# Antibody design against a polymerase beta nucleotidyltransferase domain

The target is a polymerase beta nucleotidyltransferase domain-containing protein from the Patescibacteria group.

Target sequence: MVIKKTTTELAKKFVRDYITYLKKDKKVPIKKAYLFGSYVSNKQRNWSDIDVAIVSDKFKGKVDPYEYLWLNLRDIDVQRGIEPVGFHPKDFINQDPLAWEIKQNGIAIKFDR

Starting Fv, with VH and VL each numbered sequentially: VH: QVQLLESGAVLARPGTSVKISCKASGFKLYAYTMHWVKQRPGQGLEWIGGNNAARGISMYDPKFQGRVTITADTSTSTVFMELSSLRSEDTAVYYCARKFLKTLDYWGQGTLVTVSS VL: DIQMTQSPSSLSASVGDRVTITCKASQDIGNVLSWYQQKPEKAPKSLIYYARVLQDGVPSRFSGSGSGTDYTLTISSLQPEDFATYYCLQTGFLPFTFGGGTKVEIK

A model of the two together, with the target as the first chain:
Amino acid sequence: MVIKKTTTELAKKFVRDYITYLKKDKKVPIKKAYLFGSYVSNKQRNWSDIDVAIVSDKFKGKVDPYEYLWLNLRDIDVQRGIEPVGFHPKDFINQDPLAWEIKQNGIAIKFDR
Amino acid sequence: QVQLLESGAVLARPGTSVKISCKASGFKLYAYTMHWVKQRPGQGLEWIGGNNAARGISMYDPKFQGRVTITADTSTSTVFMELSSLRSEDTAVYYCARKFLKTLDYWGQGTLVTVSS
Amino acid sequence: DIQMTQSPSSLSASVGDRVTITCKASQDIGNVLSWYQQKPEKAPKSLIYYARVLQDGVPSRFSGSGSGTDYTLTISSLQPEDFATYYCLQTGFLPFTFGGGTKVEIK
């Protein structure tokens, strides 16, 4: 199967659309979002999934952030290659090594509240 | 508890096909991508391809394109790899693995495929 | 395809030694690199993902570092159970590609 190459700027556009859907249709209160992984590179040559971090109060307690975000991907999000991870704000702290990596090397995504 | 249980060892003749399975438990197959990795005796690891059950797609290393088919059956929580036109260099252990956070975090025990004339 | 050049291919070390293994990617992989340990007749075990994030249950003597094209796995004080073969893997771009492996042997 041939998968279309996506630029970093197009990836940001797809992520903003995904965030809008989560906020409006799924009523997910999003505090922060980041693009991370291979799309932070200026030298995109091959197809890559779009790594997105979503920080939300939704992910308190018993809600598994990964399963929730994955199961709520729209067909278009899947076609675009979006791979989300979620954090509760209390877990998106420097003591969490993945959160630290995202904060240091990711691209914060600006979006309307 | 996450487990990946692969099918038993296979002895096959050159030019035939083999289909091996990987049964997943402890997680929802459609929430992850599943991958196959080859290791020839005494050699390193080689990625073959993977399946995204949620997208209904498979992707392959070009070296295996045309000879390998990776499929998933979410109702039985099982991933399959079929390798056709078997050659002696296909003698290897084949691992299935789950991909999470860009890493292969859980692996099957490996399936030995032996191709002999 | 992104080539992963892993070095050394083998090394001999004693318990307590500091061990350093490197992987060099043929292009920037955005820190999307993982490290694996494999013992004979066993499946690989995930150690590190996103270049530096330790997998749950992995001892703190293991650490990952690097960025861009150059990545390093360090074992700060080698233990008897650490004698194994180590592999890096890039999963930032298709096809996914492993390094050639580094066999760590007892001196």

Every structure and binding effect described here is a computer prediction, not a measurement.

Variant 1. VL D28L replaces a CDR-L1 aspartate that only grazes target Ser41. The modelled interaction gets much weaker, and the starting design remains the current lead. No reliable binding pose emerges, and so light an original contact does not explain so large a loss.

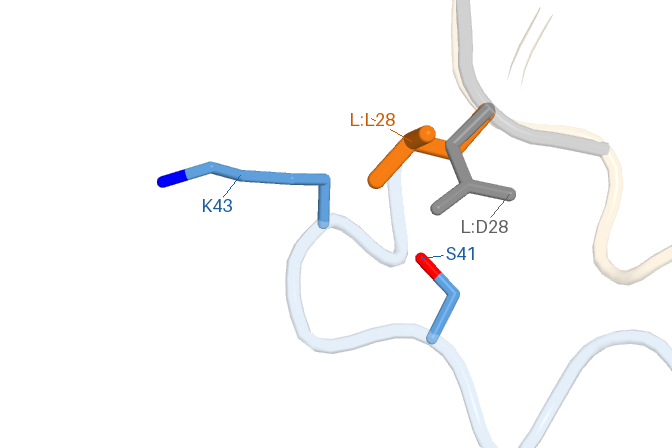
VL D28L, laid onto the starting design's pose near target Ser41 and Lys43, with the old side chain gray, the new one orange and target residues blue. Dashes in these pictures mark polar contacts in a single prediction; the text goes by what most predictions agree on, which may be fewer bonds.

Variant 2. Two changes come together, VL Y50F and L94Y. In CDR-L2, Tyr50 rests against target Phe36 and Leu98. In CDR-L3, Leu94 packs against target Trp47 and shares a backbone hydrogen bond with it. The modelled interaction gets stronger, and both changes enter the current lead. Phe50 keeps the same hydrophobic partners. Tyr94 keeps the Trp47 contacts and also packs and hydrogen-bonds with target Asp49. That added reach is a plausible cause, but this variant cannot separate the two changes.

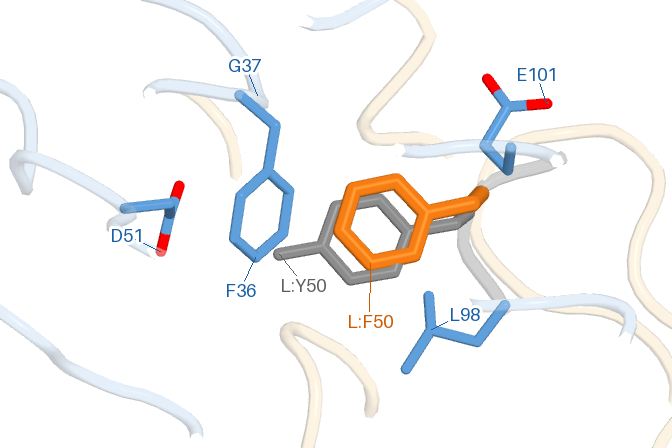
VL Y50F with target Phe36, Gly37, Asp51, Leu98 and Glu101.

Variant 3. VH I57V shortens a CDR-H2 residue that brushes target Val78. The modelled interaction holds about steady, so the current lead stands. Val57 has no lasting target contact, suggesting that the original one contributes little.

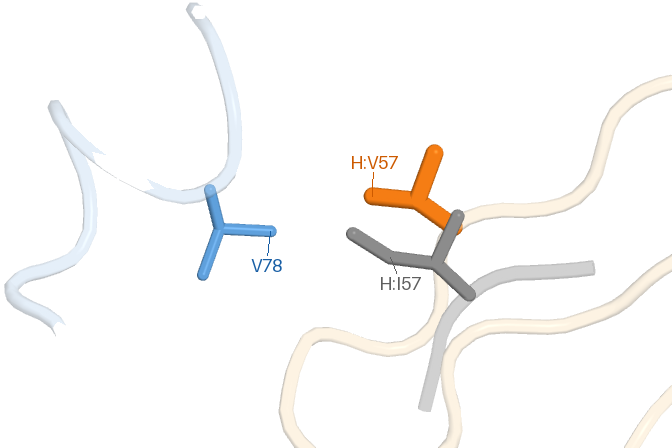
VH I57V beside target Val78.

Variant 4. VH F100L removes the CDR-H3 ring that lies against target Tyr66. There is little difference in the modelled interaction, and Phe100 stays. Leucine also packs against Tyr66, so this contact apparently needs no aromatic ring.

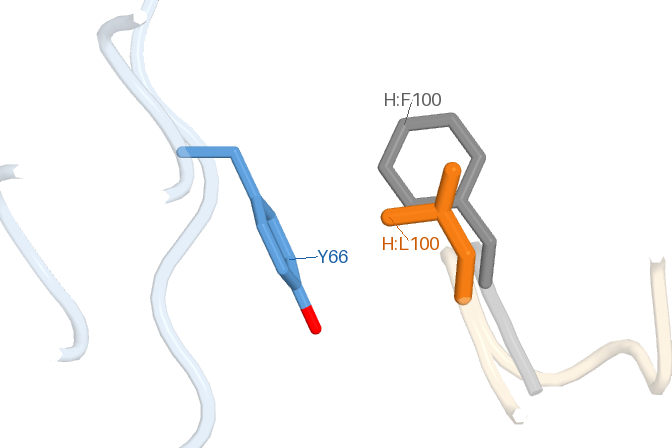
VH F100L beside target Tyr66.

Variant 5. VH I57D is paired with VL G30F. Ile57 lightly touches target Val78, while Gly30, in CDR-L1, skims target Gly37, Ser38 and Ser41. The modelled interaction gets weaker, and neither change is kept. Asp57 finds no stable partner, Phe30 packs against both serines, and VH Arg55 loses its bonds to target Asp75 and the Leu73 backbone. Either the new charge or the new bulk could be responsible.

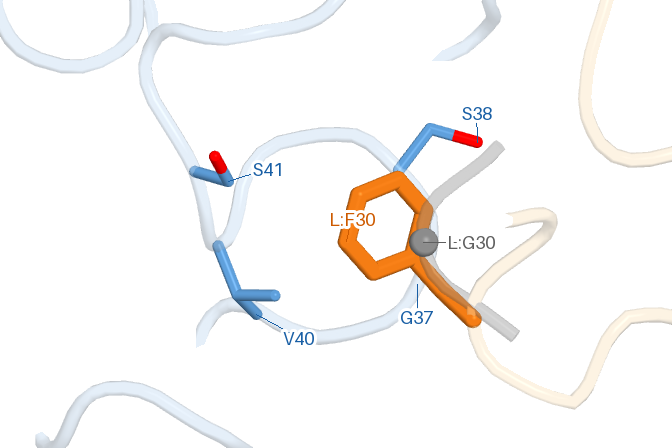
VL G30F with target Gly37, Ser38, Val40 and Ser41.

Variant 6. VL D28L returns, now in a design where Asp28 hydrogen-bonds to target Ser41. This time the modelled interaction is essentially unchanged, and the current lead keeps Asp28. Leu28 only grazes Ser41, so the hydrogen bond seems dispensable. Comparison with variant 1 shows that a change's predicted effect can depend on the surrounding design.

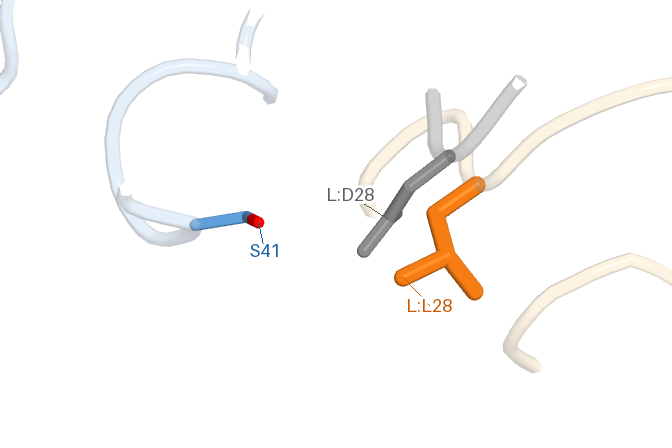
VL D28L beside target Ser41.

Variant 7. VL Y94L restores the original leucine in place of the tyrosine that packs and hydrogen-bonds with target Trp47 and Asp49. A weaker modelled interaction results, so Tyr94 stays. Leucine still packs against Trp47, but the backbone bond and both Asp49 contacts disappear. Because VL Phe50 is retained, this isolates a contribution from Tyr94, probably through a hydroxyl that can donate a hydrogen bond to the carboxylate.

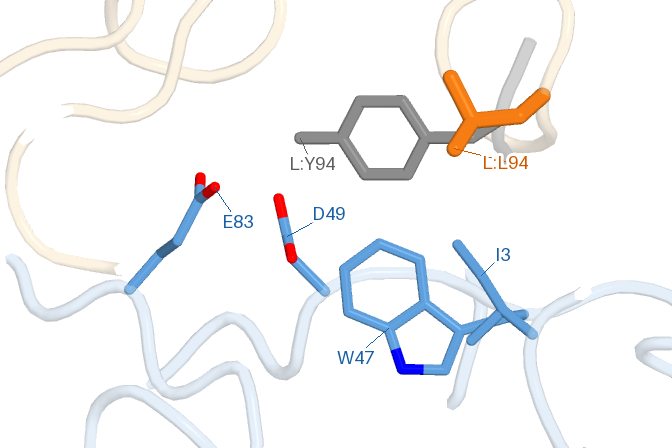
VL Y94L with target Ile3, Trp47, Asp49 and Glu83.

Variant 8. VH R55L replaces a CDR-H2 arginine that forms a salt bridge with target Asp75, hydrogen-bonds to the Leu73 backbone and packs against Val78. The modelled interaction hardly moves, and Arg55 is retained. Leu55 packs against Asp75 and Val78, while VH Lys102 regains a salt bridge with target Glu83. These contacts may offset the lost bonds, or those bonds may be worth little.

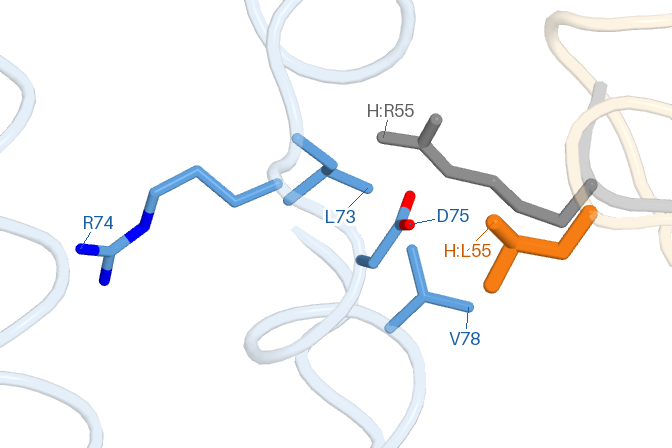
VH R55L with target Leu73, Arg74, Asp75 and Val78.

Variant 9. VL G92Q adds a side chain to a CDR-L3 glycine whose backbone hydrogen-bonds to target Ser38 and Ser48. This makes the modelled interaction weaker, and the change is dropped. Gln92 packs against Ser38 but makes neither backbone bond. Glycine probably allows a close approach that a larger residue obstructs.

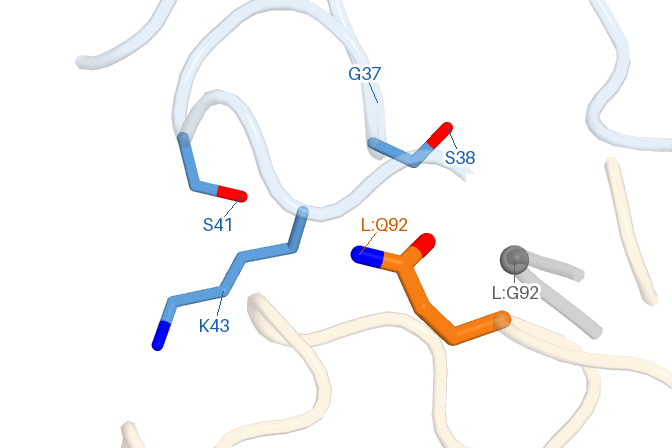
VL G92Q with target Gly37, Ser38, Ser41 and Lys43.

Variant 10. VL Y49V alters a framework residue with no persistent target contact. The modelled interaction stays much the same, as might be expected when valine makes none either. The current lead is unchanged.

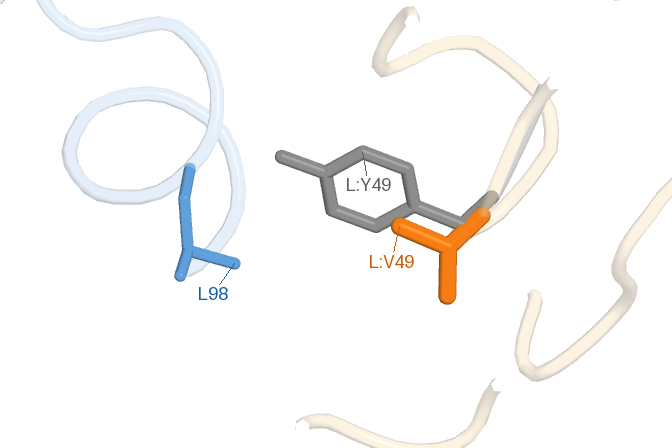
VL Y49V with target Leu98.

Variant 11. VL G30L and Y94W enlarge two residues: Gly30, which skims target Gly37, Ser38 and Ser41, and Tyr94, which engages target Trp47 and Asp49. Together they make the modelled interaction weaker, and both are discarded. Leu30 packs against Ser38. Trp94 preserves the Trp47 contacts but loses Asp49. That loss fits variant 7, although bulk at position 30 could also contribute.

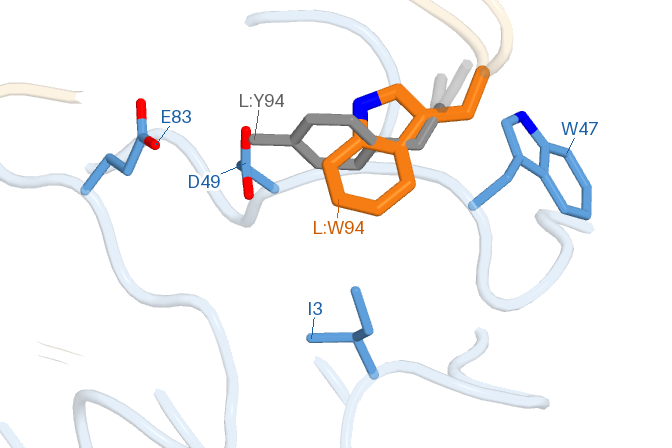
VL Y94W with target Ile3, Trp47, Asp49 and Glu83.

Variant 12. VH F100R puts a positive charge where phenylalanine packs against target Tyr66. The modelled interaction becomes stronger, and Arg100 joins the current lead. Arginine still packs against Tyr66 and adds a salt bridge with target Asp64. Since leucine offers packing alone and brings no gain, the charge pair is the likely advantage.

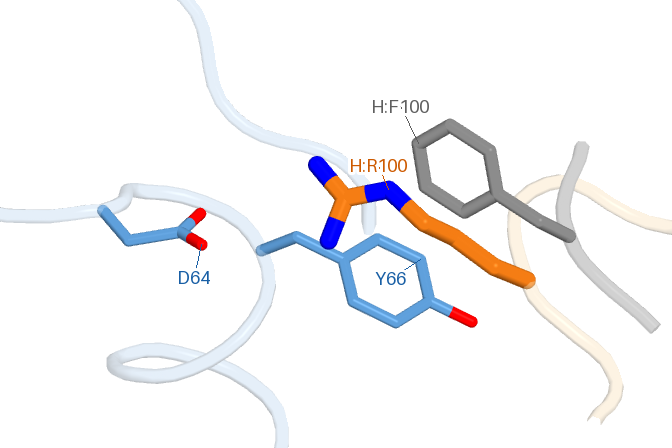
VH F100R with target Asp64 and Tyr66.

Variant 13. VL Y94E substitutes an acid for the tyrosine contacting target Trp47 and Asp49. The modelled interaction weakens, and Tyr94 remains. Glu94 holds no steady contact. The salt bridge from VH Lys99 to target Asp49 also goes, as does the bond from VL Gly92 to target Ser38. Repulsion from Asp49 may compound the loss of the ring and hydroxyl.

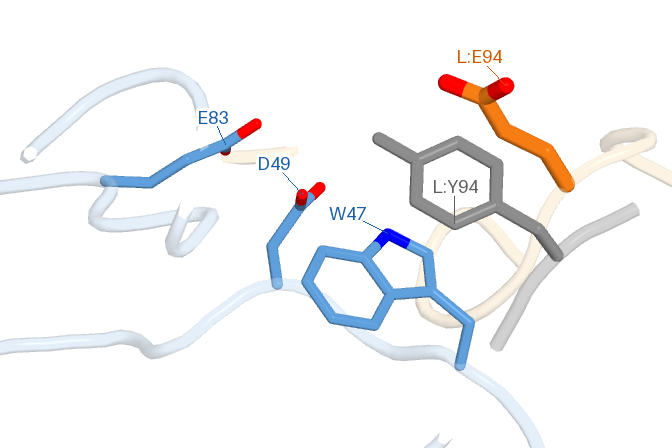
VL Y94E with target Trp47, Asp49 and Glu83.

Variant 14. VL N31K accompanies VL G92E. Asn31, in CDR-L1, hydrogen-bonds to target Glu101, and the Gly92 backbone bonds to target Ser38. The modelled interaction gets far weaker, and the current lead takes neither change. The pose shifts. Lys31 forms a salt bridge with Glu101, while Glu92 contacts Ser38 but sits close to the like-charged target Asp51. Crowding and repulsion at position 92 are plausible causes, given variant 9, but Lys31 is not tested alone.

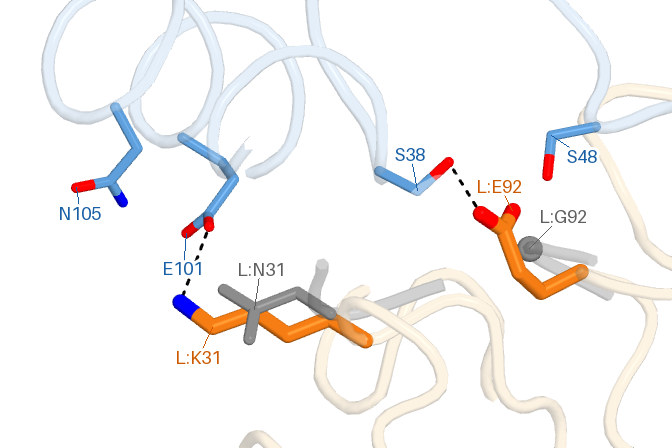
VL G92E and N31K with target Ser38, Ser48, Glu101 and Asn105.

Variant 15. VH Y30R replaces a CDR-H1 tyrosine that packs against target Leu71. The result is a stronger modelled interaction, and Arg30 is carried forward. Arginine only grazes Leu71, although elsewhere VL Asn31 and Val53 gain packing with target Glu101 and Leu98, respectively. The contacts at position 30 do not explain the improvement.

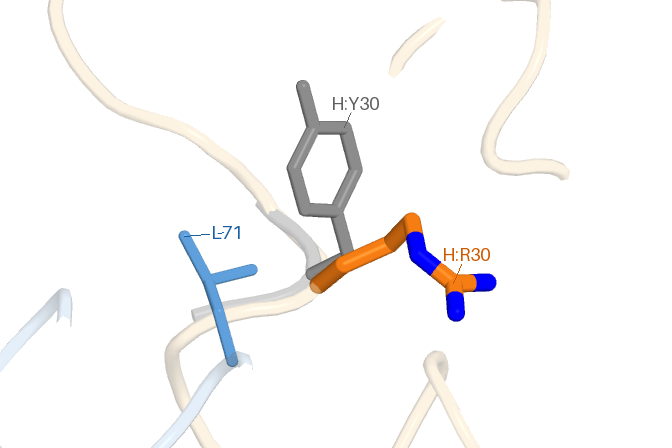
VH Y30R beside target Leu71.

Variant 16. VL Y94L is tried in the design carrying both new arginines, where Tyr94 bonds to the backbone of target Trp47 and packs and hydrogen-bonds with target Asp49. Again the modelled interaction gets weaker, and Tyr94 stays. Leucine makes only a glancing contact with Trp47, supporting the inference that tyrosine's reach and hydroxyl matter.

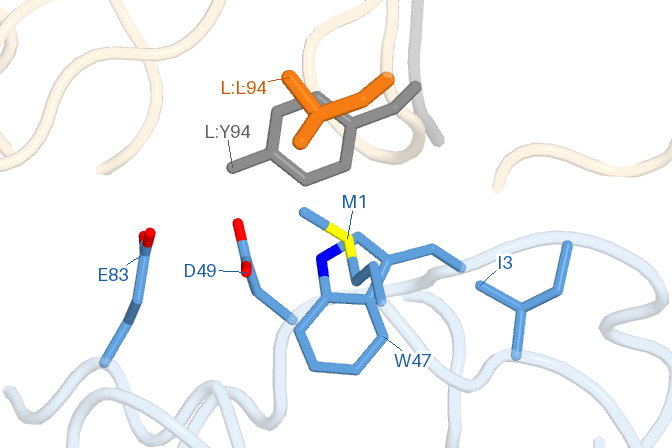
VL Y94L with target Met1, Ile3, Trp47, Asp49 and Glu83.

The best design overall is variant 15, carrying VH Y30R and F100R with VL Y50F and L94Y. Its modelled interaction is much stronger than the starting design's, and its interface is predicted with confidence.

Final sequence: VH: QVQLLESGAVLARPGTSVKISCKASGFKLRAYTMHWVKQRPGQGLEWIGGNNAARGISMYDPKFQGRVTITADTSTSTVFMELSSLRSEDTAVYYCARKRLKTLDYWGQGTLVTVSS VL: DIQMTQSPSSLSASVGDRVTITCKASQDIGNVLSWYQQKPEKAPKSLIYFARVLQDGVPSRFSGSGSGTDYTLTISSLQPEDFATYYCLQTGFYPFTFGGGTKVEIK

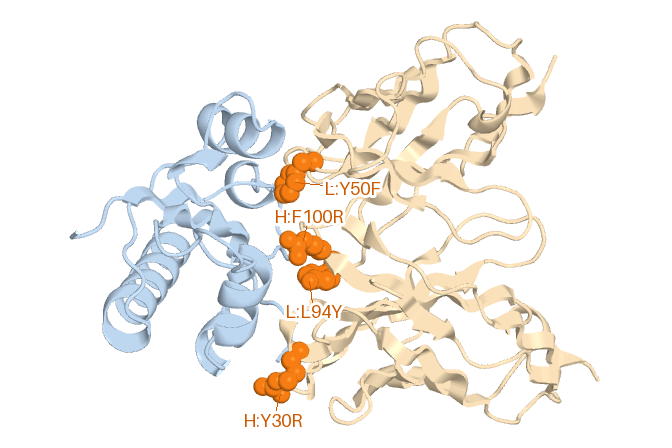
The final complex, with the target pale blue, the binder pale orange and side chains that differ from the start as orange spheres.

The predictions favor a binder that meets this target's acidic residues with positive charges and hydrogen-bond donors. The best-supported choices are tyrosine at VL 94, bridging target Trp47 and Asp49, and arginine at VH 100, spanning target Asp64 and Tyr66. Glycine is favored at VL 92, apparently for its close fit against target Ser38. Arginine is also preferred to tyrosine at VH 30, for unclear reasons.

Other contacts carry the modelled interface without being tested individually. VH Lys99 and Lys102 together pair with target Asp49, Asp51 and Glu83, and VL Arg52 pairs with target Glu101. Hydrophobic side chains at VH 101 and VL 50 and 53 cover target Tyr66, Val85, Phe36, Pro97 and Leu98, while VL Phe93 lies against the target loop around Asn46. By contrast, VH 55 tolerates leucine, and VH 57 and VL 49 tolerate valine.

The predictions argue against acids facing target Asp49 and Asp51, a longer side chain at VL 92, and replacements at VL 94 that lose the Asp49 bond. Bulk at VL 30 is also suspect, though it appears only in paired changes.